Researcher: The target is a DUF306 domain-containing protein from Echinimonadaceae, possibly a single domain of it: MRLKLFVLASMWFVWGCASTSQDITAESGKVPSVEQLVHHHYNLEMVDGVKLSDMLGQPLEAGKRPDIEFQEGLRLAGIAGCNRFMGQGTLERGALSMAPGPSTRMACIGELAKVEQLVFTVLNEGALIRIKDQQLILLHQDHTLVYQLADYVY

The starting nanobody is: QVQLVESGGGLVQAGDSLTLSCAASGRTFSDLTMGWFRQHPGKEREFVASIRWSNDKTYYADSVKGRFTISRDDVKNMVYLQMNSLKPEDTAVYYCAALRSNVLIKHPDEYDYWGQGTQVTVSS

Where does it sit?

Modeller: Mainly on strands and loops around target Leu128 and Leu139. Numbering is sequential along each chain, without an antibody scheme. All structures and binding changes here are computed predictions, not measurements.

Researcher: The first trial changes binder glutamate 110 to tyrosine, in CDR3. What happens?

Modeller: It comes out ahead in the prediction and becomes the baseline, the design that further substitutions build on. Glutamate touches target Leu128 and forms a salt bridge with Arg130. Tyrosine lies against both, plus Ser28 and Leu139, so broader coverage probably outweighs the lost charge pair. Binder Lys106 also gains a backbone hydrogen bond to target Gln141.

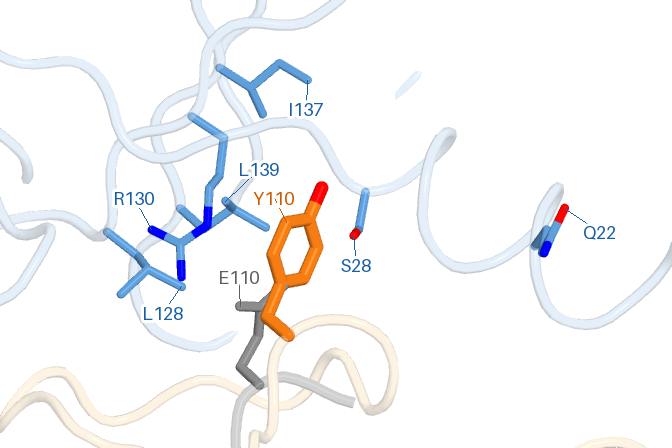
Glutamate 110 (gray) to tyrosine (orange), with target residues in blue, including Ser28, Leu128, Arg130 and Leu139. Throughout, dashed lines are the polar contacts of just the one model drawn; only those that persist from model to model count as bonds in the text.

Researcher: What about serine 101 to phenylalanine with histidine 107 to glutamine, both in CDR3?

Modeller: The pair falls far behind in the prediction, with no reliable placement. Serine only grazes target Arg93, Ala95 and Leu128, while histidine contacts Leu139 and Asp142 and hydrogen-bonds to Thr144. Either added bulk or the lost histidine ring could be responsible.

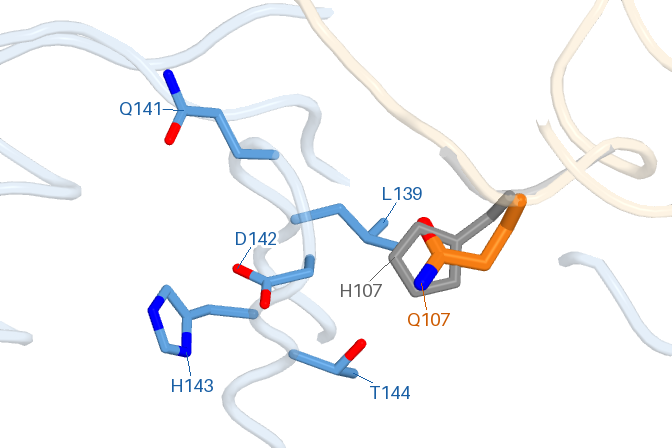
Histidine 107 to glutamine, overlaid on the earlier pose, with target Leu139, Asp142 and Thr144.

Researcher: And serine 101 to asparagine with tyrosine 110 to arginine?

Modeller: The predicted effect is strongly negative, and the binder's position becomes uncertain. Replacing the ring with a positive charge near target Arg130 is a plausible cause, but the asparagine may contribute.

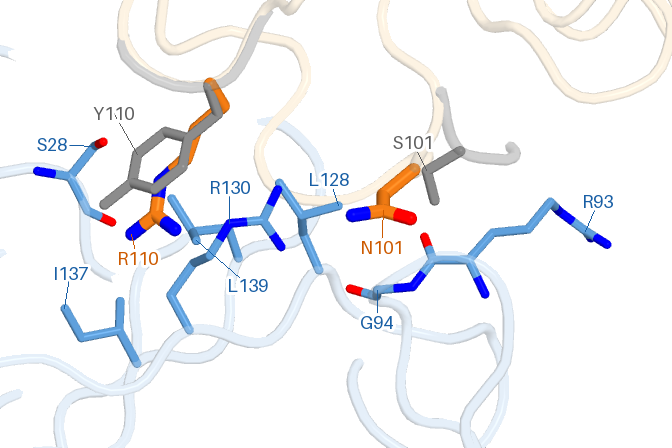
Serine 101 to asparagine and tyrosine 110 to arginine, overlaid on the earlier pose, with target Arg93, Leu128 and Arg130.

Researcher: Staying in CDR3, valine 103 to asparagine?

Modeller: That variant is predicted to bind far more weakly and has no dependable pose. Valine rests against target Ala127 and Leu128, a nonpolar surface that probably offers an amide little in return for shedding water.

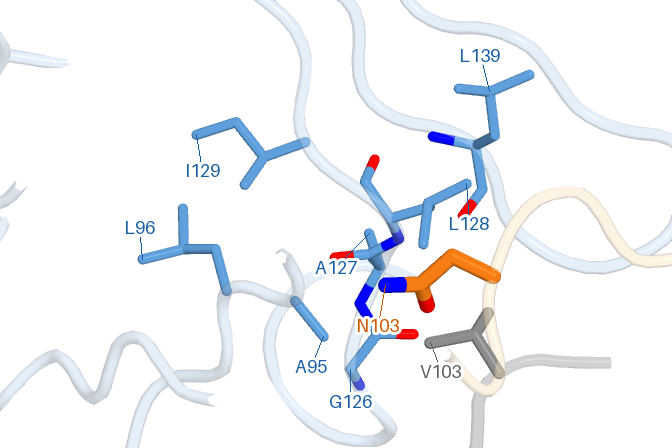
Valine 103 to asparagine, overlaid on the earlier pose, with target Ala127 and Leu128.

Researcher: How does aspartate 31 to serine fare, in CDR1?

Modeller: It comes out far behind in the prediction. Aspartate forms a salt bridge with target Arg93, which serine hardly reaches. The binder shifts, gaining some contacts but losing those of its Leu99 with target Leu128 and its His107 with target Leu139 and Asp142. The charge pair may help hold the orientation.

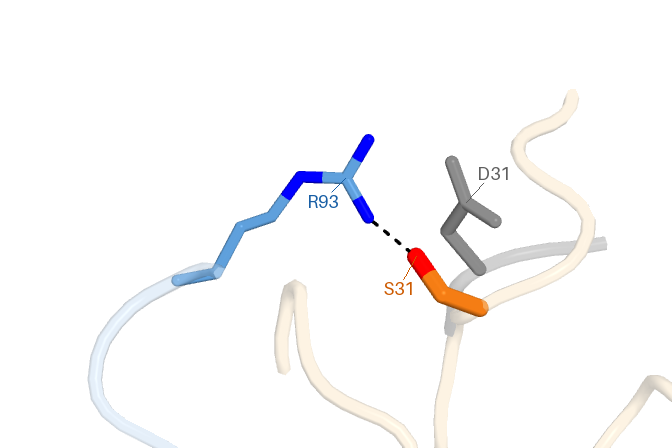
Aspartate 31 to serine beside target Arg93, with the old binder overlaid on the new pose.

Researcher: Back in CDR3, isoleucine 105 to lysine?

Modeller: Much weaker binding is predicted, without a settled pose. Isoleucine sits against target Leu139 and His140, where partly burying a charge would probably be costly.

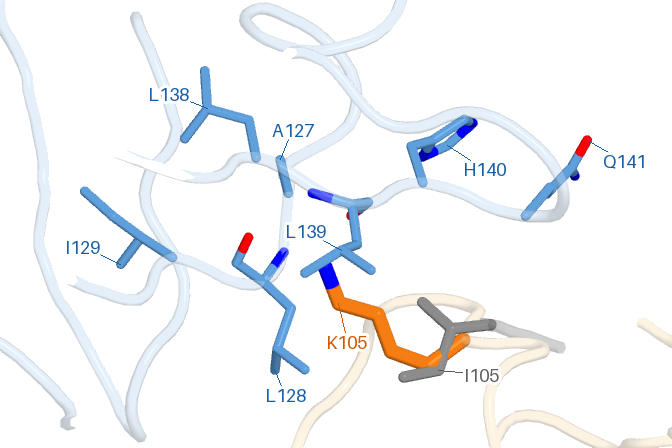
Isoleucine 105 to lysine, overlaid on the earlier pose, with target Leu128, Leu139 and His140.

Researcher: Next door, leucine 104 to glutamine?

Modeller: This has a large negative predicted effect and leaves the placement unresolved. Leucine's backbone hydrogen-bonds to that of target Gln141. Glutamine could do the same, so this contact doesn't explain the result.

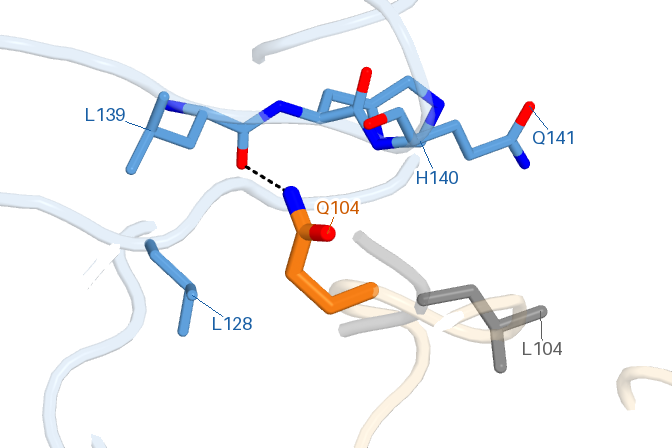
Leucine 104 to glutamine, with target Leu139, His140 and Gln141.

Researcher: What does isoleucine 105 to threonine do?

Modeller: It lands far behind in the prediction, lacking a trustworthy pose. Threonine keeps the branching but is smaller and polar. Together with lysine, it suggests that the surface at target Leu139 and His140 prefers a sizeable hydrophobic partner.

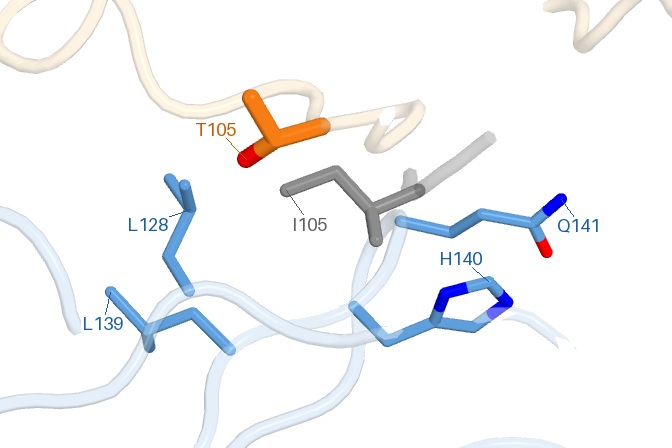
Isoleucine 105 to threonine, with target Leu128, Leu139 and His140.

Researcher: And arginine 100 to aspartate with histidine 107 to tyrosine, both in CDR3?

Modeller: The pair is predicted to bind more tightly, and both join the baseline. Arginine only brushes target Arg93, whereas aspartate forms a salt bridge with it. Tyrosine keeps histidine's contacts with target Leu139, Asp142 and Thr144 and adds a hydrogen bond to the Asp142 backbone. Both look useful, but neither can be credited separately.

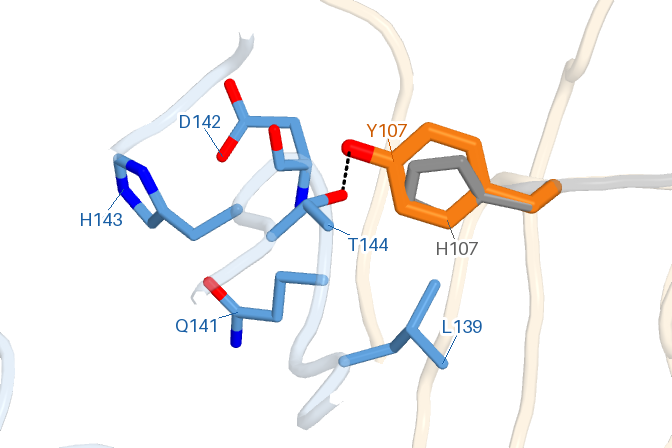
Histidine 107 to tyrosine near target Leu139, Asp142 and Thr144, with the old binder overlaid on the new pose.

Researcher: How about arginine 52 to tyrosine in CDR2, with tyrosine 110 to leucine?

Modeller: The predicted effect is strongly negative. Binder position 52 loses its marginal contact with target Glu125, and leucine retains only target Leu128 among the ring's partners. Binder Asp31 also loses its salt bridge, and Tyr107 its packing against target Asp142. Reduced coverage may matter, though the substitutions aren't separated.

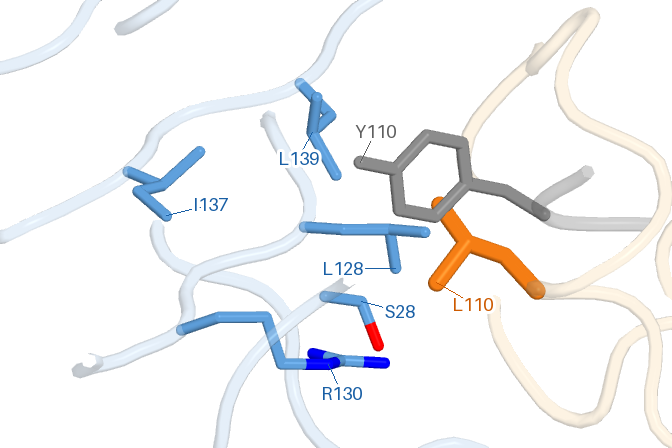
Tyrosine 110 to leucine, with target Ser28, Leu128, Arg130 and Leu139.

Researcher: What about isoleucine 105 to leucine?

Modeller: Predicted binding is essentially unchanged, so isoleucine stays. Leucine keeps target Leu139 and His140 but misses Leu128, which isoleucine touches in this baseline, while binder Tyr59 gains a hydrogen bond to target Asp142. Hydrophobic bulk seems to matter more than exact branching.

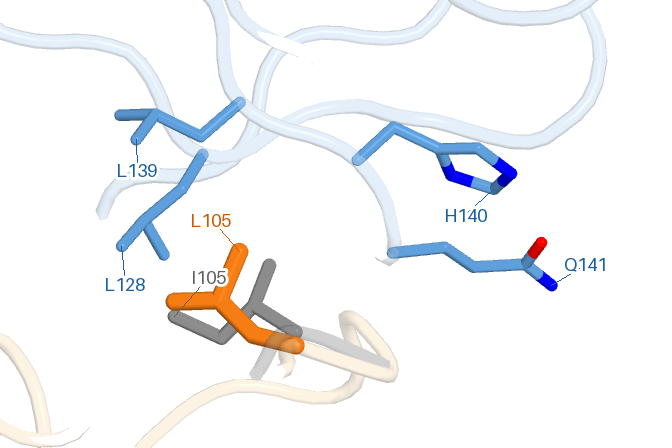
Isoleucine 105 to leucine, with target Leu128, Leu139 and His140.

Researcher: And tyrosine 110 to arginine on its own?

Modeller: It is predicted to bind much more weakly. Arginine still reaches target Leu128 and Leu139, but loses Ser28 and brings positive charge close to Arg130. Repulsion probably contributes, despite a new hydrogen bond from binder Arg52 to the backbone of target Glu125.

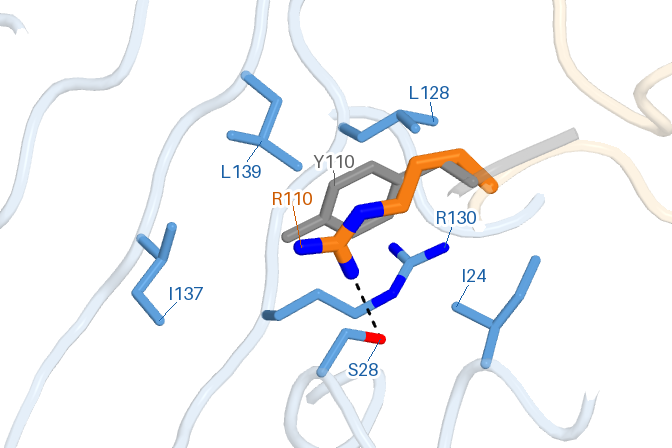
Tyrosine 110 to arginine, with target Ser28, Leu128, Arg130 and Leu139.

Researcher: In CDR1, threonine 33 to alanine?

Modeller: This substitution comes out ahead in the prediction and enters the baseline. Neither residue touches the target consistently. The pose shifts, so the effect may be indirect, but the contacts don't explain it.

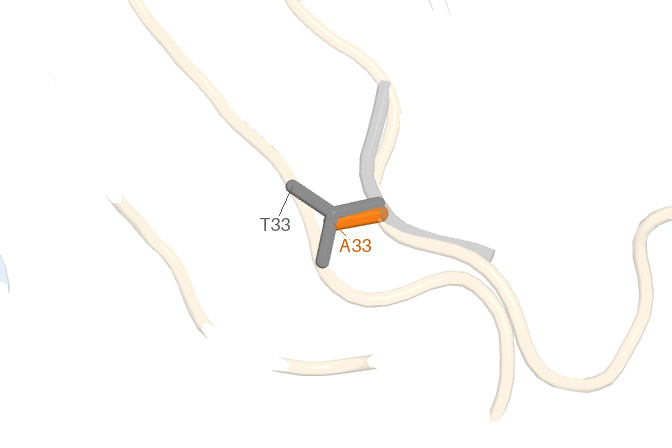
Threonine 33 to alanine, with no target residue near enough to draw.

Researcher: In CDR3, leucine 99 to valine?

Modeller: The prediction puts it far behind, with no clear placement. Leucine touches target Leu128. Valine is also hydrophobic but shorter, so it may fall short or alter the loop's shape.

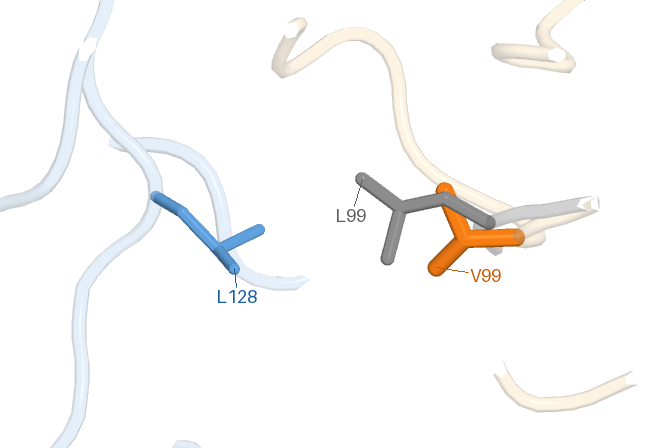
Leucine 99 to valine, overlaid on the earlier pose, with target Leu128.

Researcher: What about tyrosine 59 to lysine in CDR2, with leucine 104 to glycine?

Modeller: Together they have a large negative predicted effect, and no reliable pose emerges. The ring that lies against target Gln141 and Asp142 is gone, and glycine may loosen the backbone that pairs with Gln141. Either could account for it.

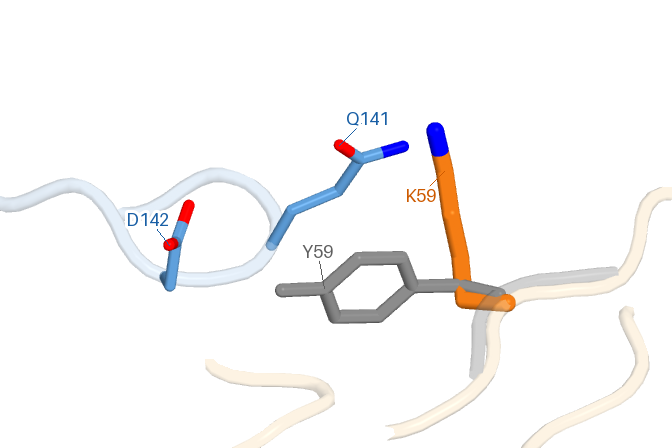
Tyrosine 59 to lysine, overlaid on the earlier pose, with target Gln141 and Asp142.

Researcher: Which design is best overall?

Modeller: The one combining threonine 33 to alanine, arginine 100 to aspartate, histidine 107 to tyrosine and glutamate 110 to tyrosine. It is predicted to bind far more tightly than the start, with a confidently modelled interface: QVQLVESGGGLVQAGDSLTLSCAASGRTFSDLAMGWFRQHPGKEREFVASIRWSNDKTYYADSVKGRFTISRDDVKNMVYLQMNSLKPEDTAVYYCAALDSNVLIKYPDYYDYWGQGTQVTVSS

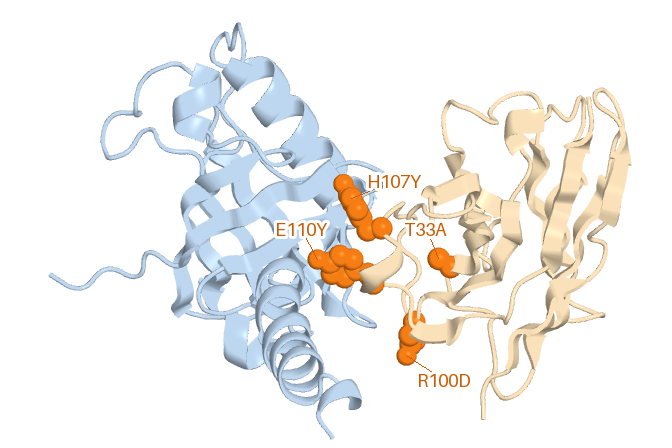
The final complex, with the target pale blue, the binder pale orange and the substituted side chains as orange spheres.

Researcher: So what does this target want from a binder?

Modeller: The predictions favor a CDR3 that covers target Leu128, Leu139 and their neighbors with hydrophobic side chains: leucine at 99, valine at 103, isoleucine or leucine at 105, and tyrosine at 110. Around that patch, they favor acidic partners for target Arg93, namely binder Asp31 and possibly Asp100. Binder Tyr107, supported only jointly with Asp100, hydrogen-bonds to target Asp142 and Thr144. Target Gln141 pairs with the backbone of binder Leu104 and Lys106, with binder Tyr59 alongside.

They disfavor polar replacements at binder positions 103 to 105, shortening Leu99 to valine, removing the charge at 31, and placing a positive charge at 110 beside target Arg130.